# Nanobody mutations against an MmcQ/YjbR family DNA-binding protein

Target, an MmcQ/YjbR family DNA-binding protein from Actinomycetes: MSAAGDRLQDTARKTALSLPDVSHSRPFTPRLDVYKVADKVFLIVTDDPDEQIITVKCEPEHARALERGYASITPGRYLDKRHWISLGPGRGITKQLINDAVEHSYDLVVDG

Starting nanobody, numbered sequentially along the chain: EVQLVESGGGLVQAGGSLRLSCVASGIDIGDTLHAWYRQPPGNERDWVATIYGGNTNYADSVKGRFTVSRDNAKNTLYLQMNSLEPEDTATYYCWDASNQIWGQGTLVTVSS

Predicted structure:
């Protein structure tokens, strides 16, 4: 567990909970903290001190660009690799980037 | 298009066993997060088991009796149900996290 990982995950949670009609639970396993809108998952926070990531839905072309641009952004952990990305703490992973990623995922789920 | 089709349900005596299958099409199951749920007659849909990567997790009511697994060559999830009890009577559904879709369900009836 790291301070940077804690800050990443706390930022994502705060952003998710600031959006309309968001619910929060652990419906599959105690290790995955899940945020939904319209009964659809848009954010997963991995509650594992050895893997402090968040996982969000992302448009495929944008997902590939983020993966190329940031070492800490990888294809979605345990989800399809085309439409989901995972963010870990690292260079360039700012609060603004985290907020944008969570909001993008929310919008995809609501609009989709 | 993504579809999940459950099968293997039926009538079984208490103490018996059944193996449910969930065949996926339009996606590769791979190591991605999938779950089994069940809906007893007149009740809400309840979580049963989850598989993601090499990890499995189970509801307390089925631990030690049910086993979730997958066969990637057949693109199929399984739920092996042993030591069945009348309280296990339900329609069983599989769920795909990436696309957030449900199968249509397979009915299991356990007689006393």
């Amino acid at each position: 567990m790291s301070a940077a990982g804690d800050r990443l995950q706390d930022t994502a949670r705060k952003t998710a909970l600031s959006l309309p009609d968001v619910s929060h639970s652990r419906p599959f396993t105690p290790r995955l903290d899940v945020y939904k809108v319209a009964d659809k998952v848009f954010l997963i926070v991995t509650d594992d001190p050895d893997e402090q990531i968040i996982t969000v839905k992302c448009e495929p072309e944008h997902a590939r660009a983020l993966e190329r641009g940031y070492a800490s952004i990888t294809p979605g952990r345990y989800l399809d690799k085309r439409h989901w990305i995972s963010l870990g703490p690292g260079r360039g992973i700012t609060k603004q980037l985290i907020n944008d990623a969570v909001e993008h995922s929310y919008d995809l789920v609501v609009d989709g | 298009e993504v579809q999940l089709v459950e099968s293997g349900g039926g009538l079984v005596q208490a103490g018996g066993s059944l193996r449910l299958s969930c065949v996926a099409s339009g996606i590769d199951i791979g190591d991605t997060l999938h779950a089994w749920y069940r809906q007893p007659p007149g009740n809400e849909r309840d979580w049963v088991a989850t598989i993601y990567g090499g990890n499995t997790n189970y509801a307390d009511s089925v631990k030690g009796r049910f086993t979730v697994s997958r066969d990637n060559a057949k693109n199929t999830l399984y739920l092996q149900m042993n030591s069945l009890e009348p309280e296990d009577t339900a329609t069983y559904y599989c769920w795909d996290a990436s696309n957030q879709i449900w199968g249509q369900g397979t009915l299991v009836t356990v007689s006393s």

All structures here are predicted, and every verdict on binding is computed from them rather than measured.

## N99F

N99F in CDR3 makes the nanobody a better predicted binder than the starting design. The asparagine has no consistent partner, whereas the phenylalanine lies against D80 and H83 in a target loop. The ring probably helps by covering surface that the short amide leaves unused, even though the binder's N57 loses its hydrogen bond to target T29. This variant becomes the current lead.

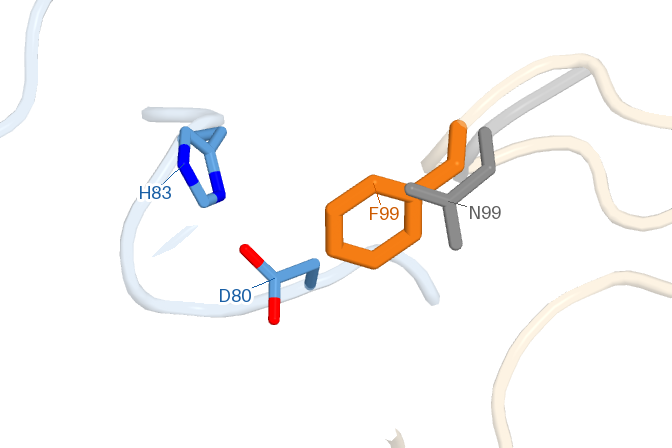
N99F beside target D80 and H83, with the old side chain in gray, the new one in orange and target residues in blue. Throughout, dashed lines are the polar contacts of just the one model drawn; the text goes by what most predictions agree on, which may be fewer bonds.

## L33Y + F99N

With L33Y in CDR1 and F99N in CDR3, predicted affinity is lower than the current lead's. Y33 keeps the leucine's contact with target F28 and its backbone hydrogen bond to Y78, and also reaches target L32 and L79. Position 99, however, loses D80 and H83. Undoing N99F plausibly explains the drop, and whatever the tyrosine offers does not make up for it.

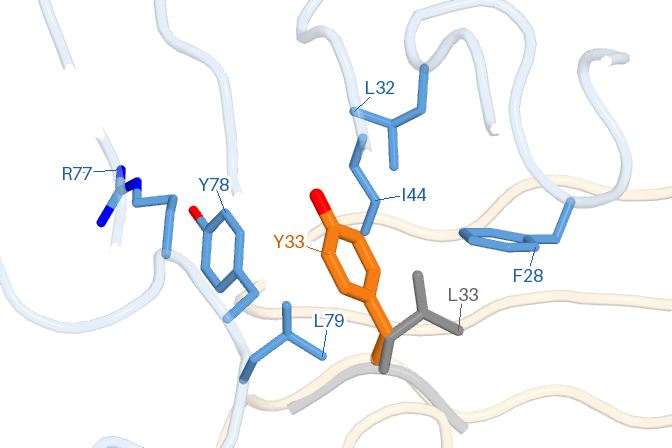
L33Y among target F28, L32, Y78 and L79.

## T50G + S98D

Combining T50G in CDR2 with S98D in CDR3 gives a much poorer predicted binder. The complex cannot be modelled reliably, so only the old contacts offer clues. T50 rests against target F28, while S98 hydrogen-bonds to the backbone of D80 and, through its own backbone, to W84. Glycine removes the side chain beside F28, and aspartate would put a negative charge next to acidic D80. Either could be responsible.

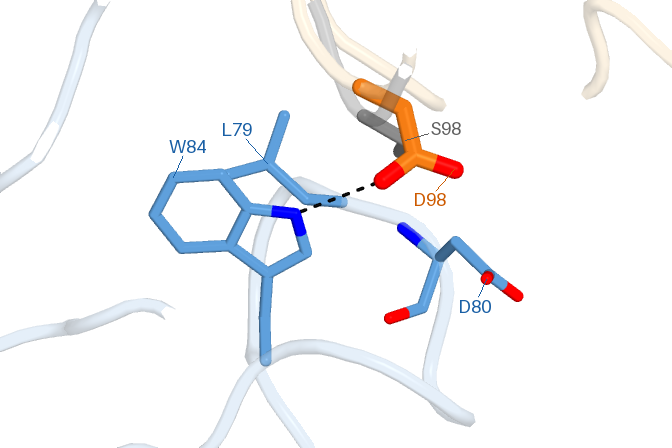
S98D with target L79, D80 and W84.

## G53L

Predicted affinity falls with G53L in CDR2. The glycine only grazes target Y78, and the leucine meets both R77 and Y78, while the binder's framework residue W47 loses touch with target F28. Bulk here may shift the nanobody, or the loop may need the backbone freedom of glycine.

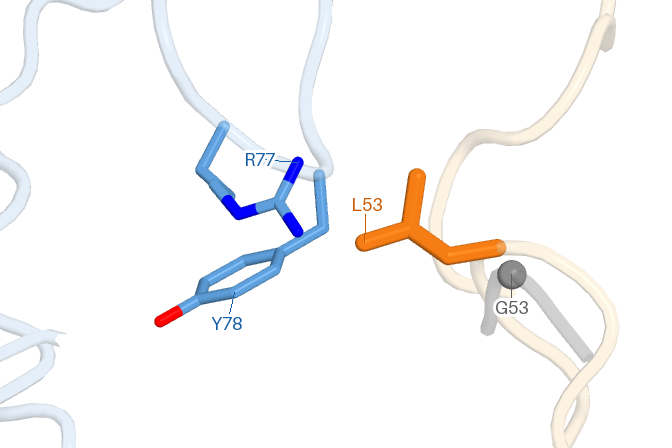
G53L next to target R77 and Y78.

## S98R + F99H

The CDR3 pair S98R + F99H is a far poorer predicted binder than the current lead, and it yields no dependable model of the complex. Arginine might seem a natural partner for target D80, but it may be too long for a spot where serine bonds to the backbone. Histidine also puts a smaller, more polar ring in place of the phenylalanine that covers D80 and H83. The two effects cannot be separated.

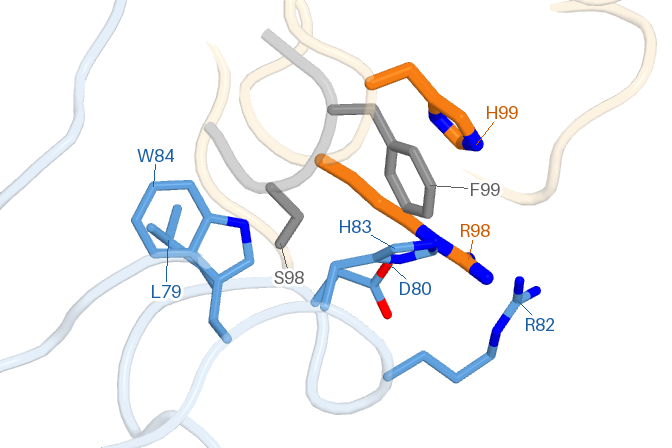
S98R and F99H near target D80, H83 and W84.

## T32L + Y52V

T32L in CDR1 together with Y52V in CDR2 raises predicted affinity. The binder's new L32 touches target Y78 and L79 just as the threonine does, but offers them a larger, wholly nonpolar surface. V52 keeps Y78 and gives up the tyrosine's contacts with target T29 and L32. Better hydrophobic burial at 32 or less crowding at 52 could explain the gain. Both mutations go into the current lead.

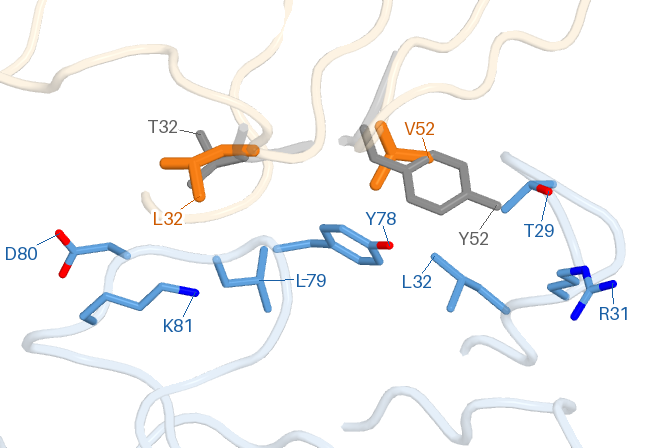
T32L and Y52V with target T29, L32, Y78 and L79.

## N57K

N57K in CDR2 is a poorer predicted binder. In the current lead, the asparagine touches target F28 and T29 and hydrogen-bonds to the F28 backbone. Lysine retains only the contact with F28, which suggests that a long, flexible, charged side chain fits this loop less closely than the amide.

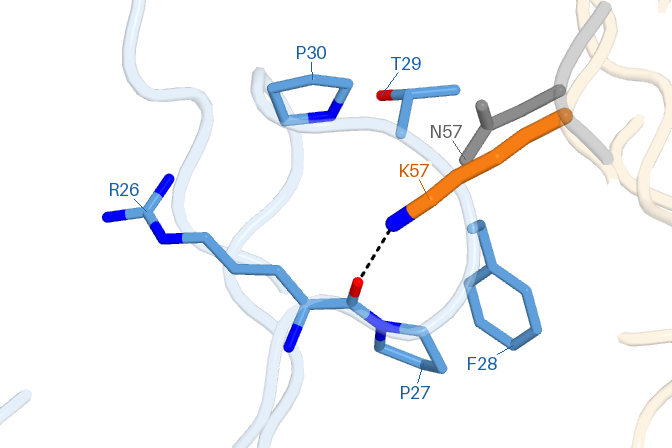
N57K beside target F28, T29 and P30.

## L33G

Predicted affinity drops sharply with L33G in CDR1, and the nanobody can no longer be placed on the target with confidence. The leucine does two jobs: its side chain meets target F28, and its backbone pairs with that of Y78. Glycine could still form that hydrogen bond in principle, but it probably leaves a cavity and loosens the backbone.

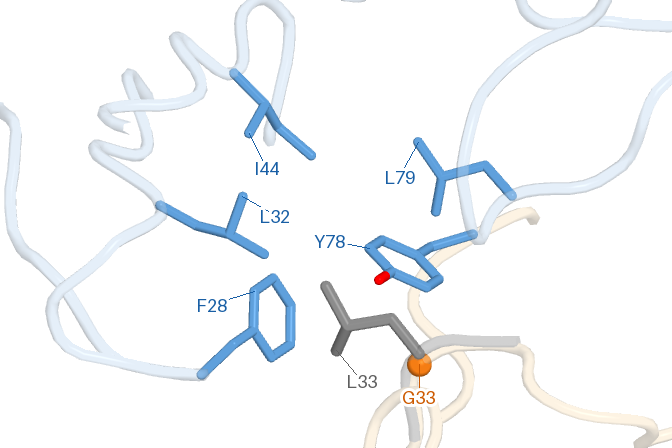
L33G amid target F28, Y78 and L79.

## W95F + F99Y

Two aromatic swaps in CDR3, W95F + F99Y, lower predicted affinity. F95 still touches target F28, and Y99 still touches D80 and H83, so the contacts do not explain the result. The smaller ring at 95 may cover F28 less fully, or the added hydroxyl at 99 may be costly to take out of water.

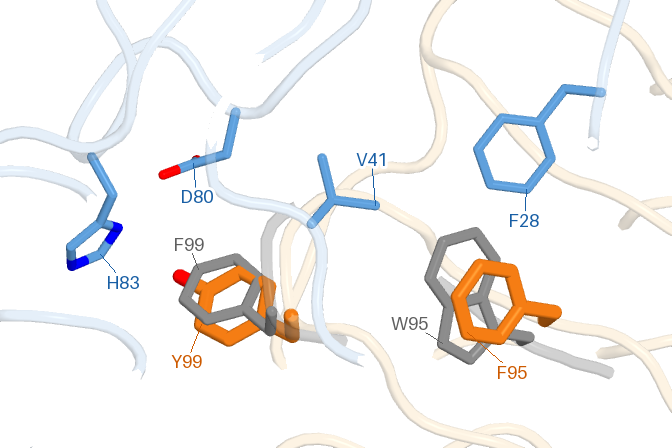
W95F and F99Y with target F28, V41, D80 and H83.

## A97L

A97L in CDR3 is a better predicted binder. Alanine hardly reaches target L79 and W84, while leucine settles against V41 on a strand and L79 on a loop. It probably fills spare room between these hydrophobic side chains. Elsewhere, the binder's W47 leaves F28, and N57 moves its hydrogen bond from the F28 backbone to T29. The current lead now carries A97L as well.

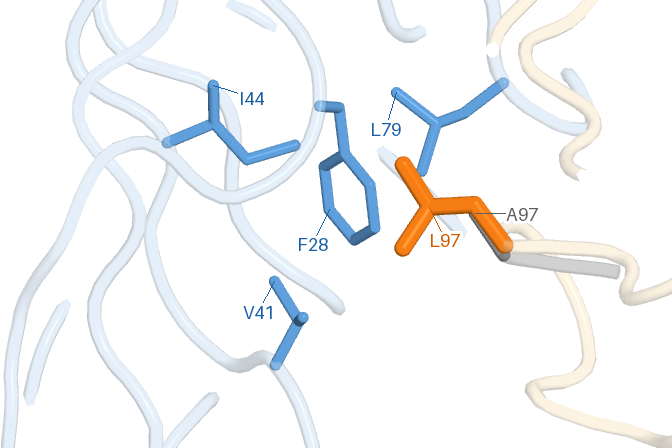
A97L with target F28, V41, I44 and L79.

## G53Y

G53Y in CDR2 leaves predicted affinity far lower. Where glycine merely brushes target Y78, tyrosine lies against R77 and Y78 and hydrogen-bonds to R77. The binder's L97 gains contact with F28, but its D31 loses Y78. The added contacts do not account for such a drop. Taken with G53L, the result suggests that this position needs to stay small or flexible.

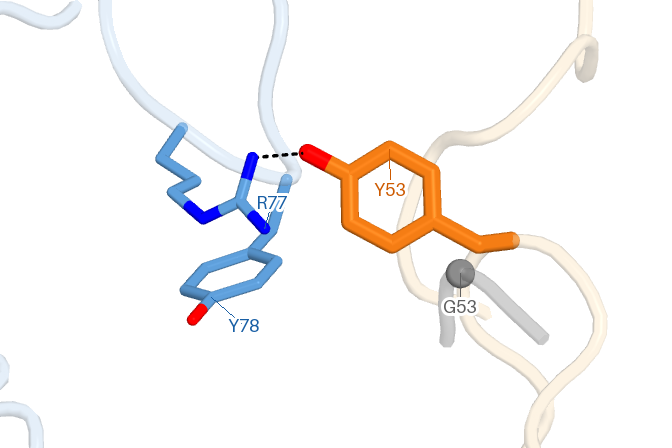
G53Y alongside target R77 and Y78.

## N57Y

With N57Y in CDR2, predicted affinity is about unchanged. Tyrosine gives up the hydrogen bond to target T29 but stays against that residue and extends to P30, while the binder's W47 and L97 both pick up F28. Ring contact seems to compensate for the lost bond, and staying near T29, which lysine does not, may matter more. The current lead keeps N57.

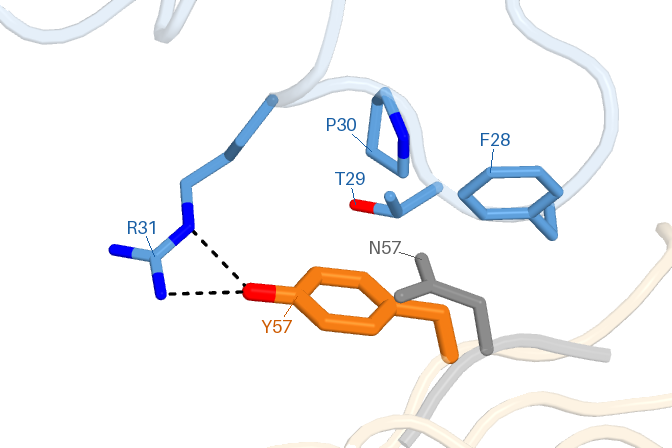
N57Y near target F28, T29 and P30.

## T50L + Q100Y

T50L in CDR2 plus Q100Y in CDR3 produces a much poorer predicted binder. Leucine still touches target F28 but lacks the hydroxyl with which threonine bonds to its backbone. Y100 keeps the glutamine's contact with K40 and a hydrogen bond to the V41 backbone, yet no longer nestles against V41. The binder's N57 also loses T29 and its L97 loses V41. New polar contacts from CDR1, including a salt bridge between binder D31 and target R77, apparently cannot offset these losses, and either mutation could be the cause.

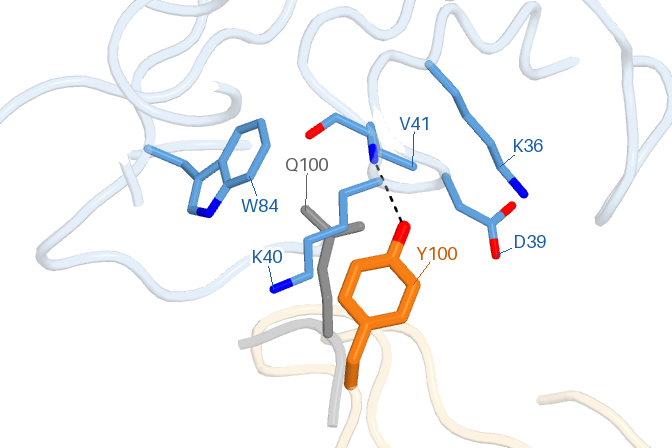
Q100Y beside target D39, K40 and V41.

## Q100S

On its own, Q100S in CDR3 lowers predicted affinity steeply. Glutamine lies along target K40 and V41 and hydrogen-bonds to the V41 backbone, whereas serine keeps only K40. Serine is probably too short to reach. Since Y100 makes the bond but loses the close fit to V41, glutamine's advantage may be that it provides both.

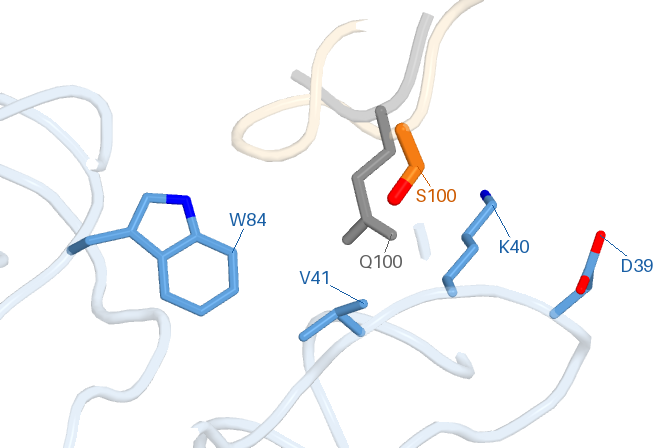
Q100S with target K40, V41 and W84.

## L32F + L33I

The CDR1 variant L32F + L33I is a poorer predicted binder. F32 extends beyond target Y78 and L79 to D80 and K81. I33 preserves the backbone pairing with Y78, but its side chain meets Y78 and L79 instead of F28. The binder's T50 loses its hydrogen bond to the F28 backbone, although N57 gains F28 and L97 gains I44 and W84. A less favorable grip on F28 may outweigh the additions, with either mutation potentially behind it.

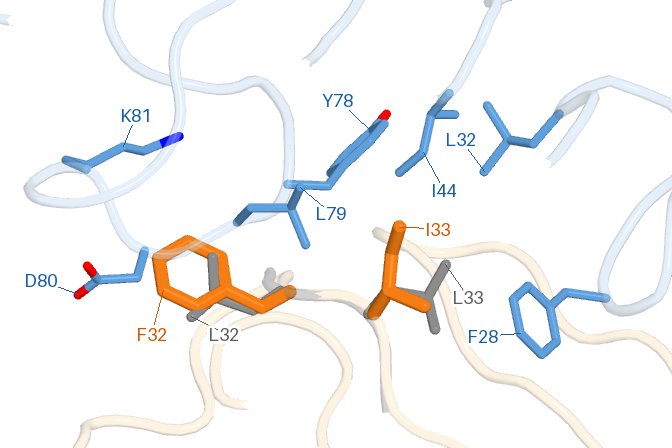
L32F and L33I among target F28, Y78, L79, D80 and K81.

## T50L + F99Y

Pairing T50L in CDR2 with F99Y in CDR3 makes predicted affinity much lower. Y99 keeps target D80 and H83, while L50 again touches F28 without bonding to its backbone. The binder's L33 also loses F28, and N57 loses its hydrogen bond to T29. Every variant that replaces T50 fares far worse, which points toward the threonine, although it is never changed alone.

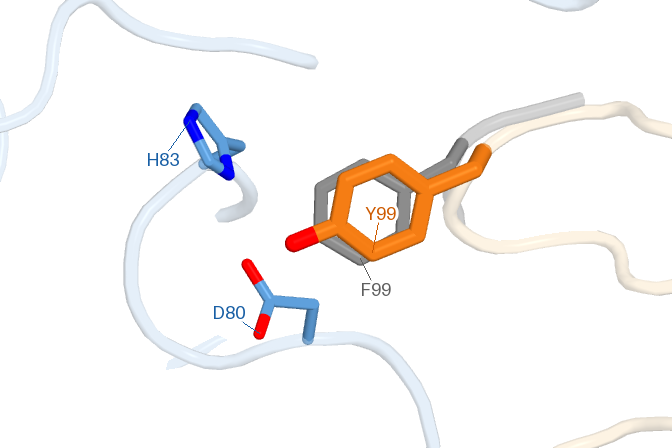
F99Y next to target D80 and H83.

## What this target wants from a binder

The best design overall carries T32L + Y52V + A97L + N99F. It is a far better predicted binder than the starting nanobody, and its interface is modelled with confidence.

Final sequence: EVQLVESGGGLVQAGGSLRLSCVASGIDIGDLLHAWYRQPPGNERDWVATIVGGNTNYADSVKGRFTVSRDNAKNTLYLQMNSLEPEDTATYYCWDLSFQIWGQGTLVTVSS

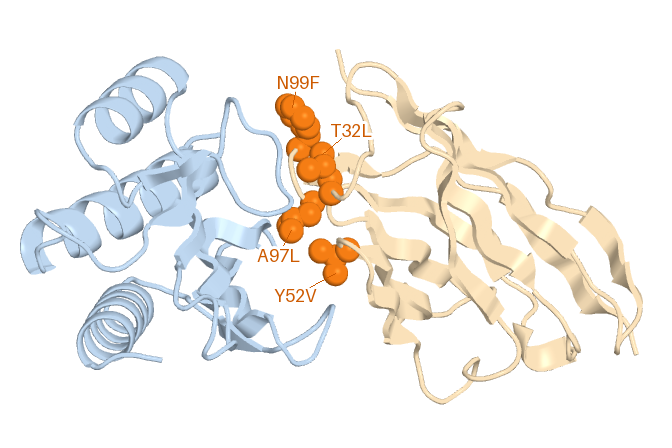
The whole final complex, with the target in pale blue, the binder in pale orange and side chains that differ from the start as orange spheres.

The predictions favor a nonpolar surface fitted around target F28, V41, Y78 and L79. Binder L33 and W95 meet F28, and L97 bridges V41 and L79. Binder L32 and V52, supported only as a pair, sit against Y78 along with D31. At 99, a phenylalanine ring over target D80 and H83 is preferred to asparagine.

They also favor keeping the hydrogen bonds to the target's backbone: T50 to F28, the L33 main chain to Y78, S98 to D80, and Q100 to V41. That suggests small hydroxyl side chains at 50 and 98, though the evidence comes only from double mutations, and a long amide at 100. Position 57 is more tolerant, accepting asparagine or tyrosine beside target T29.

The predictions argue against bulk at 53, glycine at 33, lysine at 57 and serine at 100, and more tentatively against charge at 98. Added contacts accompany higher predicted affinity at 97 and 99 but lower predicted affinity at 53, so extra size seems to pay only where there is room for it.